# Mutating an antibody Fv against a DUF3768 domain-containing protein

Target, from Rhodobacterales: MSGTQWRTAAETTAMIRDLNDAFRKDLRGGKLLLSSGIIAKLGNETAALLRAISDFDHFSADDDPYGEHDFGCTSWQGDPIFWKIDYLDADTVLGYPDPADPDQTVRVLTVMMAWEY

Starting Fv, numbered sequentially along each chain: VH: QVQLVQSGAEVKKPGASVKVSCRASGYFFELYINSWVRQAPGQGLEWMGWITPLLDRTDYSQKLQGRVTMTTDTSTNTVYMELRTLQSDDTAVYYCARSLGWFLIYEGDEDTNVWGQGTTVTVSS VL: DVVMTQSPLSLPVTLGQPASISCRSSQSLLFVRGENDLNWFQQGPGQSPRRLIYKASNRDSGVPDRFSGSGSGTDFTLKISRVEAEDVGVYYCMQDKYERFTFGGGTKVEIK

Co-folded model of the target and the binder:
């Protein structure tokens, strides 16, 4: 789309998706939360799961209907694993951060067993 | 039981380097943040930096950026802190600590904060 | 870096009386689920530091219930409901919301 500064909803979604993908791969500027179920079940294998989540690319319209790449499901030795990205206001509790603005937003990746959801 | 055991005291001359070790036991070493904190005589605590093998990442205090390097050896569950170009005001007790911070932790588990015994580094001419 | 400011710097207290220590951060420490990434540490004479409080208000394992933390955002308080002789030492707040952690300057608690 040439000649204008306006963005469509689809363009905004792509910006959010790119930020979520970048964060999931290196976790810079945000936080990682691991559930107790992940640690108890996987132990020393947890690092391998996190690398698999970093490389995750199995998004489909059925599993990711909004295209933001903020949630995924994978399997570890037959057990379903969920991961998700939440958005927090970088400086206050009372704001709703703009997920497309990394200066306003702290991303949190949470990894859990499906039954902990 | 969770333990952090540090290497022994060091005496150094200005301009030298020191490398302090911290051996961890009793937990999944690769999943945690390992921090270094120092305390000059009669002074407060100064965070130096952290390292985590999980993400192959470090971050250092702005003051020490460029003079400090932290590394790990996962085969021996050991964290190292090297401070270069030592001056007299680097004289301090150097502590390693597990989970000095909340950013990589078990959700829902009680976090046990563990510190090493400290390593005295004296820089004198 | 986030500046952590403690007051008072020195706190002489009478045994059995309450004590209160303030910590202010230059930026909000509020984080996930309304929790604040603010910690309190205690260091007795000649000892390694130990954590007393995490996430502003949660006592660490083995910490007596006379210690409590409160506050949110930028202003935090550590309270000791009844000071005991073993509580002598220096108390530090520390933030871990941002990647470069920072400590407050410390508050020295002494029995007068």
């Amino acid at each position: 789309m040439s000649g204008t500064q306006w963005r469509t909803a689809a363009e905004t979604t792509a910006m959010i998706r790119d930020l979520n993908d970048a964060f999931r791969k290196d976790l810079r500027g945000g936080k990682l939360l691991l559930s107790s179920g992940i640690i108890a079940k996987l132990g020393n294998e947890t690092a391998a799961l996190l690398r698999a989540i970093s490389d995750f690319d199995h998004f489909s319209a059925d599993d990711d209907p909004y295209g933001e790449h903020d949630f995924g499901c994978t399997s570890w030795q037959g057990d379903p694993i969920f991961w998700k990205i939440d958005y927090l206001d970088a400086d206050t509790v009372l704001g709703y951060p703009d997920p497309a603005d990394p200066d306003q937003t702290v991303r949190v990746l949470t990894v859990m067993m499906a039954w902990e959801y | 039981q969770v333990q952090l055991v540090q290497s022994g005291a060091e005496v150094k001359k200005p301009g030298a380097s020191v490398k302090v070790s911290c051996r961890a036991s009793g937990y999944f070493f690769e999943l945690y943040i390992n921090s270094w904190v120092r305390q000059a005589p009669g002074q407060g605590l100064e965070w130096m930096g952290w390292i985590t093998p999980l993400l192959d990442r470090t971050d250092y205090s702005q003051k020490l950026q460029g003079r400090v390097t932290m590394t790990t050896d996962t085969s021996t569950n050991t964290v190292y802190m090297e401070l270069r170009t030592l001056q007299s005001d680097d004289t301090a007790v150097y502590y390693c600590a597990r989970s000095l911070g909340w950013f990589l932790i078990y959700e829902g588990d009680e976090d046990t904060n563990v510190w090493g015994q400290g390593t005295t580094v004296t820089v004198s001419s | 870096d986030v500046v952590m400011t403690q007051s008072p710097l020195s706190l002489p207290v009478t045994l059995g009386q309450p004590a209160s220590i303030s910590c202010r951060s230059s930026q909000s420490l509020l984080f996930v689920r309304g929790e604040n990434d603010l910690n309190w540490f205690q260091q007795g004479p000649g000892q390694s530091p130990r954590r007393l409080i995490y996430k502003a208000s949660n006592r660490d394992s083995g910490v007596p219930d006379r210690f409590s933390g409160s506050g949110s955002g930028t202003d935090f308080t550590l309270k000791i409901s009844r000071v005991e002789a073993e509580d002598v030492g220096v108390y530090y707040c520390m933030q871990d919301k941002y990647e470069r952690f920072t400590f407050g300057g410390g508050t020295k608690v002494e029995i007068k």

All structures and binding outcomes here are computed predictions, with no measured affinities behind them.

## 1. Light-chain D96E and E99V

Bottom line on D96E with E99V: poorer predicted binding. In the parent, light-chain D96 grazes target K31, and E99 hydrogen-bonds to the backbone of target G29. Valine cannot make that side-chain bond, which may matter, but the mutant's pose is too uncertain to read.

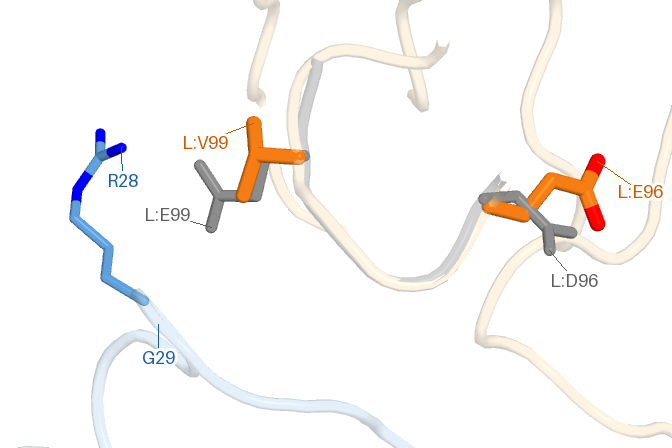
Light-chain D96E and E99V overlaid on the parent's pose near target R28 and G29, with old side chains gray, new ones orange and target residues blue. These views use one predicted model apiece and draw its polar contacts as dashes; the discussion ignores those that don't recur across predictions.

## 2. Light-chain F31S and D37G

With F31S and D37G, the mutant is predicted to bind far more weakly than the parent. Light-chain F31 rests against target K31, L88, V106 and V108, while D37 forms a salt bridge with K31. The mutant has no reliable pose, but removing both the ring and the charge plausibly undermines the grip around this lysine.

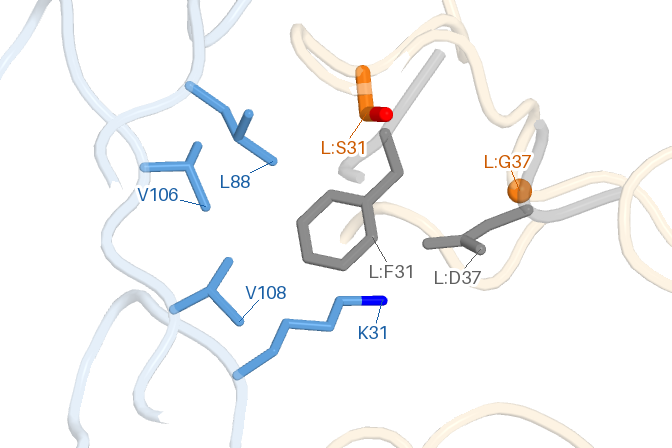
Light-chain F31S and D37G overlaid on the parent's pose, with target K31, L88, V106 and V108.

## 3. Light-chain S28R and F31Q

For the S28R and F31Q mutant, predicted affinity holds about steady, and the parent stays. Light-chain position 28 only brushes target D91 either way. Q31 gives up the ring's hydrophobic contacts and just reaches target K31, while light-chain V32 gains target V106 and E99 pairs with target R28. These gains may compensate. The ring is dispensable here, hinting that D37G contributed to the previous loss.

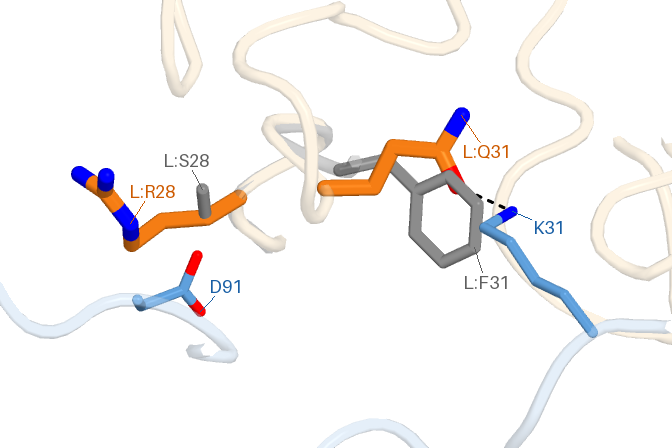
Light-chain F31Q and S28R near target K31 and D91, with the parent overlaid on the mutant's pose.

## 4. Heavy-chain P53L and light-chain R33E

Upon P53L and R33E, the complex is predicted to form more readily, and this mutant becomes the parent. Neither old residue holds a lasting contact, and the new ones only skim the target, heavy-chain L53 at A47 and light-chain E33 at L88.

The pose shifts. Heavy-chain I105 meets target K31, light-chain V32 meets target V106, and light-chain F31 leaves target L88. Light-chain E99 trades its bond to target G29 for a salt bridge with R28. Reversing a positive charge in the loop facing target K31 may help, though neither mutation is tested alone.

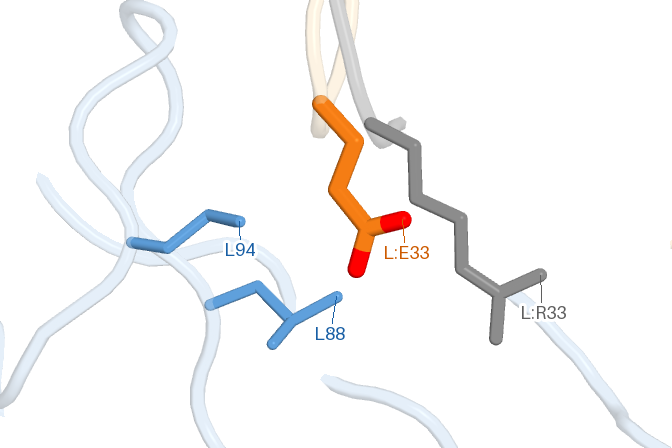
Light-chain R33E near target L88 and L94, with the parent overlaid on the mutant's pose.

## 5. Heavy-chain I105E and Y106I

I105E with Y106I likely favors complex formation, and both are carried forward. Heavy-chain I105, in CDR-H3, lies against target K31 and L33. Glutamate forms a salt bridge with K31 instead and keeps the backbone hydrogen bonds to target L32 and L34. Heavy-chain I106 retains the tyrosine's contact with target I39 and adds L34. The pair appears to suit this strand, placing an acid by its lysine and an aliphatic group by its leucine.

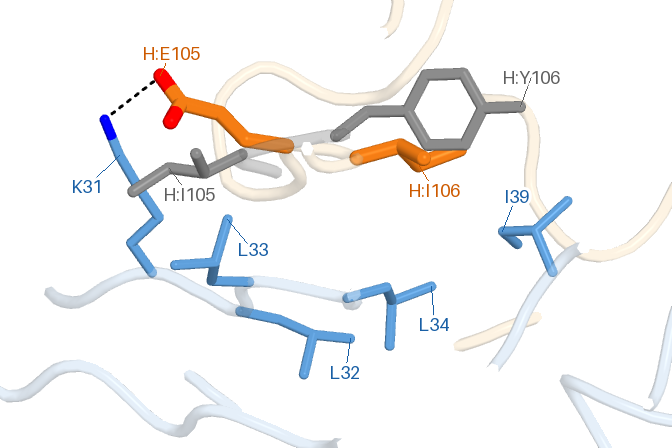
Heavy-chain I105E and Y106I with target K31, L32, L33, L34 and I39.

## 6. Heavy-chain L31F and light-chain E33D

The verdict on L31F with E33D is weaker predicted binding. Heavy-chain F31 extends the leucine's contact with target T46 to A47. Light-chain E33, by now resting on target L88, gives way to an aspartate that pairs with target K31. However, light-chain E35 loses its own salt bridge to K31, and light-chain F31 leaves target G30. The new ion pair may simply displace an existing one.

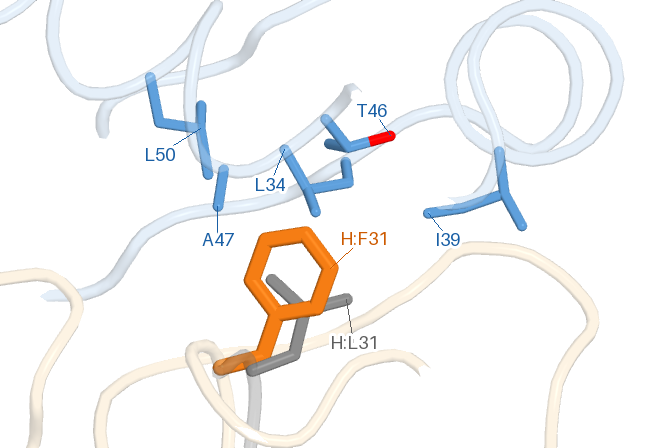
Heavy-chain L31F with target L34, I39, T46, A47 and L50.

## 7. Heavy-chain L104G and E107Q

With L104G and E107Q, the mutant likely ranks below the parent as a binder. Heavy-chain L104 covers target L32 and L34, whereas glycine hardly reaches L32. Q107 keeps the backbone bond to target L34 and the contact with S35. It removes a like-charge approach to target E116 but loses a hydrogen bond to the S36 backbone. Heavy-chain E105 also loses its salt bridge to target K31. Less hydrophobic cover and a more flexible CDR-H3 could explain the decline.

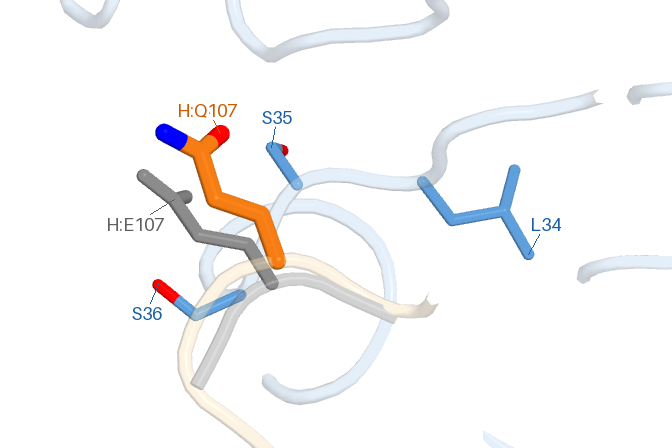
Heavy-chain E107Q with target L34, S35 and S36.

## 8. Heavy-chain F28N and I33L

For the F28N and I33L mutant, computed affinity improves, making it the new parent. Heavy-chain F28 leans on the target loop at G43 and N44. Asparagine hydrogen-bonds to the G43 backbone, its own backbone bonds to N44, and neighboring heavy-chain Y27 settles against N44. A small polar residue seems well matched to this exposed loop. Heavy-chain position 33 makes no persistent contact either way, though an indirect contribution remains possible.

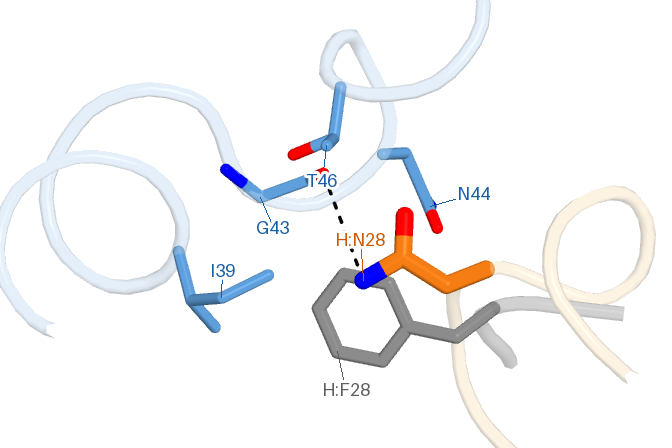
Heavy-chain F28N with target I39, G43, N44 and T46.

## 9. Heavy-chain L31I and E107P

Upon L31I and E107P, the modelled complex forms less readily. Heavy-chain L31 sits against target T46 and A47, while isoleucine only grazes I39. Heavy-chain P107 loses the backbone bond to target L34 and the contact with S35. Heavy-chain Y27 and N28 also let go of target N44. Proline has no backbone NH to donate, so it probably disrupts pairing with the target strand.

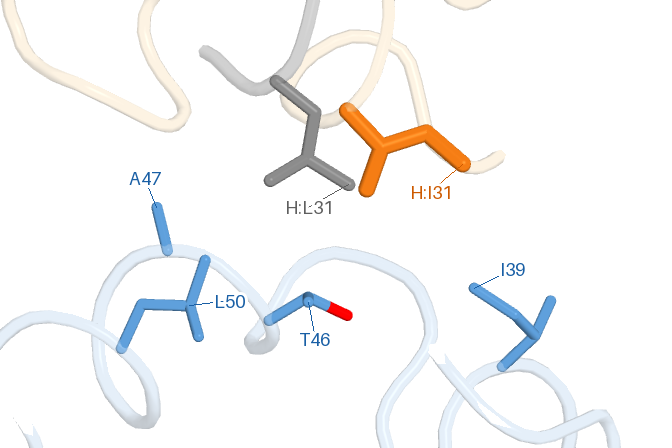
Heavy-chain L31I with target I39, T46, A47 and L50.

## 10. Heavy-chain L55V and E107P

L55V with E107P is predicted to strongly disfavor complex formation. Heavy-chain V55 keeps the leucine's contact with target L27 and adds D26, which heavy-chain R57 also engages. P107 touches target L34 but again lacks the backbone bond, and heavy-chain Y27 and N28 again release target N44. The recurring pattern points toward proline, with valine possibly adding to the cost.

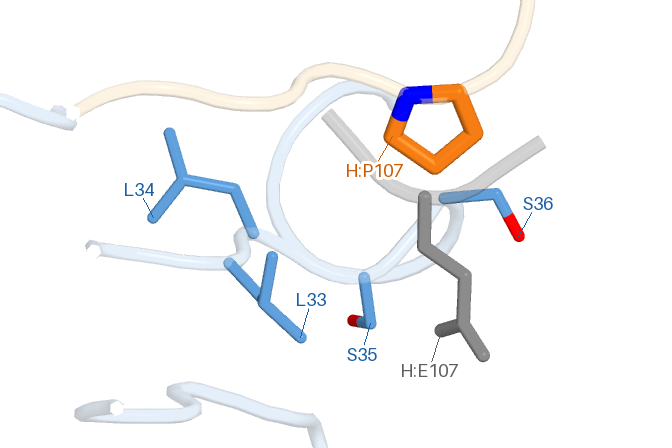
Heavy-chain E107P with target L33, L34, S35 and S36.

## 11. Heavy-chain N28Y and L55V

Bottom line on N28Y with L55V: predicted binding is poorer. Heavy-chain Y28 keeps the backbone bond to target N44 but replaces the hydrogen bond to G43 with simple packing. Heavy-chain V55 again touches target D26 and L27, while R57 bonds to the D26 backbone and presses against target R28. Either the lost hydrogen bond or the closer meeting of arginines could be unfavorable.

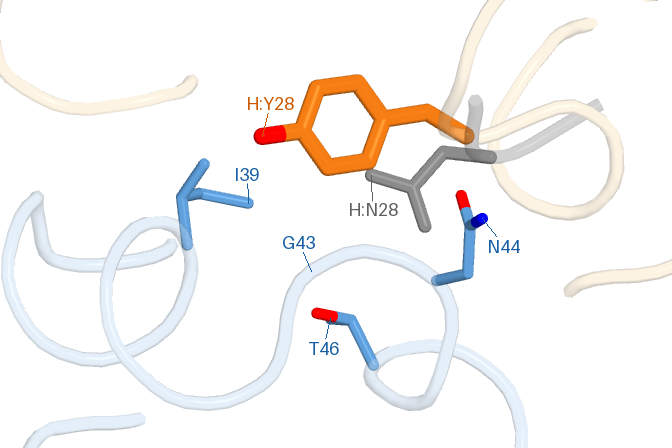
Heavy-chain N28Y with target I39, G43, N44 and T46.

## 12. Heavy-chain L55A and R57S

With L55A and R57S, the mutant is expected to rank far below the parent as a binder. Heavy-chain S57 replaces a like-charge approach to target R28 with a hydrogen bond, which looks helpful. But heavy-chain A55 touches target D26 instead of L27, and heavy-chain Y27 leaves target N44. Every mutant with a shortened position 55 fares worse, suggesting that leucine's reach matters, although R57 may have value too.

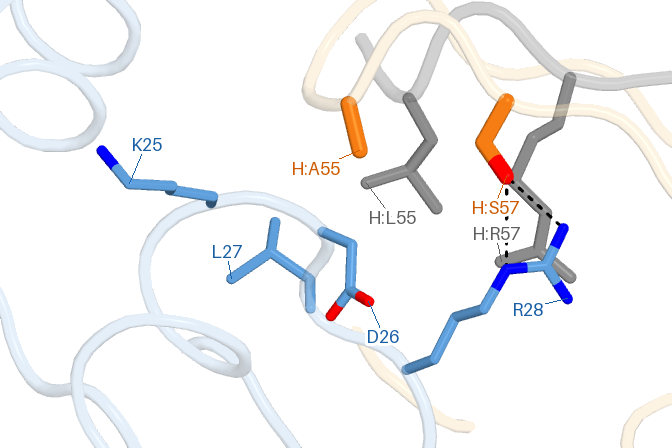
Heavy-chain L55A and R57S with target K25, D26, L27 and R28.

## 13. Heavy-chain E105Y and light-chain D37Q

For the E105Y and D37Q mutant, predicted affinity declines. Both original acids form salt bridges with target K31. Heavy-chain Y105 preserves the backbone bonds to target L32 and L34 but lies against L33, and light-chain Q37 makes no sustained contact. With strand pairing intact, lost charge complementarity is the likeliest explanation.

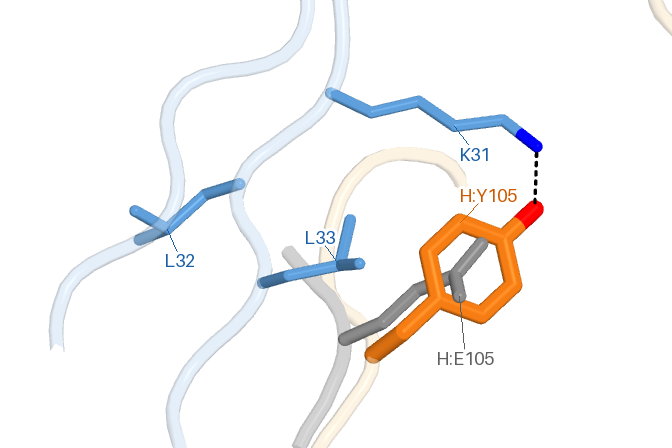
Heavy-chain E105Y with target K31, L32 and L33.

## 14. Heavy-chain N28Y and L31I

Upon N28Y and L31I, the complex is predicted to form about as readily, and the parent is kept. Heavy-chain Y28 exchanges hydrogen bonds for packing against target I39, G43 and N44. Heavy-chain I31 makes only glancing contacts in place of those with target T46 and A47, while heavy-chain E30 picks up a backbone bond to target N44. CDR-H1 apparently has an alternative fit. This casts suspicion on E107P and L55V in mutants 9 and 11, unless the present mutations compensate for each other.

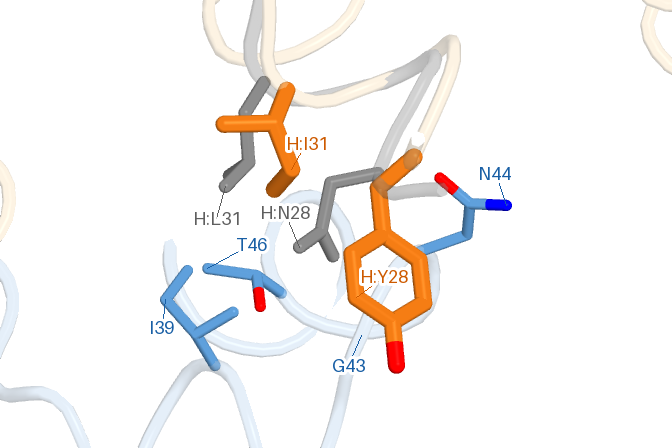
Heavy-chain N28Y and L31I near target I39, G43, N44 and T46, with the parent overlaid on the mutant's pose.

## 15. Light-chain V32D and E35D

V32D with E35D likely disfavors complex formation. Light-chain V32 nestles against target L88 and V106. Aspartate keeps V106, loses L88 and pairs with target K31, while light-chain D35 retains the glutamate's salt bridge to K31. Heavy-chain Y27 and N28 also lose target N44. Putting a charge against a hydrophobic patch may cost more than another ion pair returns.

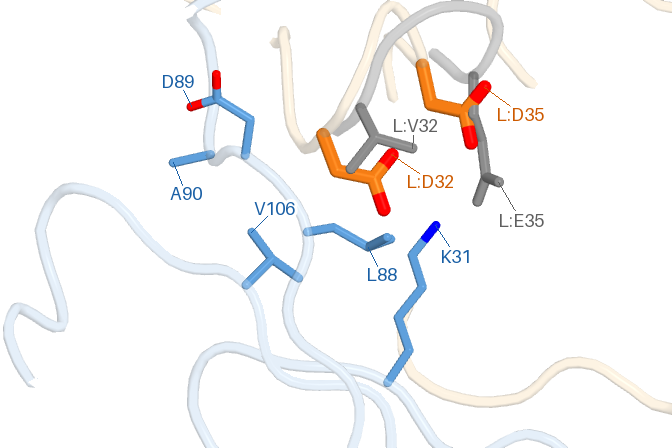
Light-chain V32D and E35D with target K31, L88, D89, A90 and V106.

## The final design

Mutant 8 is the best overall, with a confidently modelled interface and far better predicted binding than the start. It carries heavy-chain F28N, I33L, P53L, I105E and Y106I, plus light-chain R33E.

Final sequence: VH: QVQLVQSGAEVKKPGASVKVSCRASGYNFELYLNSWVRQAPGQGLEWMGWITLLLDRTDYSQKLQGRVTMTTDTSTNTVYMELRTLQSDDTAVYYCARSLGWFLEIEGDEDTNVWGQGTTVTVSS VL: DVVMTQSPLSLPVTLGQPASISCRSSQSLLFVEGENDLNWFQQGPGQSPRRLIYKASNRDSGVPDRFSGSGSGTDFTLKISRVEAEDVGVYYCMQDKYERFTFGGGTKVEIK

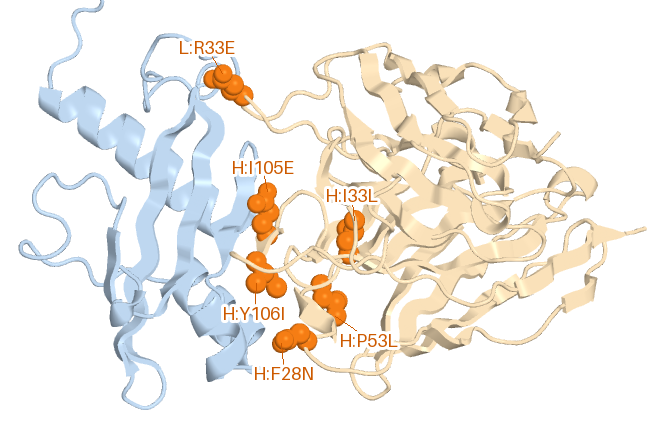
The final complex, with the target pale blue, the binder pale orange and side chains that differ from the start as orange spheres.

## What this target wants

The predictions favor a CDR-H3 whose backbone pairs with target L32 and L34 through heavy-chain positions 103, 105 and 107. Hydrophobic side chains at heavy-chain 104 and 106 cover target L32, L34 and I39. Mutants with glycine at 104 or proline at 107 fare worse.

Around target K31, they favor acids at heavy-chain 105 and light-chain 35 and 37. Further acid-lysine pairs, from aspartate at light-chain 32 or 33, accompany weaker predicted binding. Light-chain 32 seems best kept nonpolar against target L88 and V106, and light-chain E99 complements target R28.

At the edges, the models favor leucine over smaller residues at heavy-chain 55, against target L27. Asparagine at heavy-chain 28 suits the target's G43 and N44 loop, though tyrosine is tolerated alongside L31I. Because all mutations come in pairs, these preferences for individual positions remain inferences.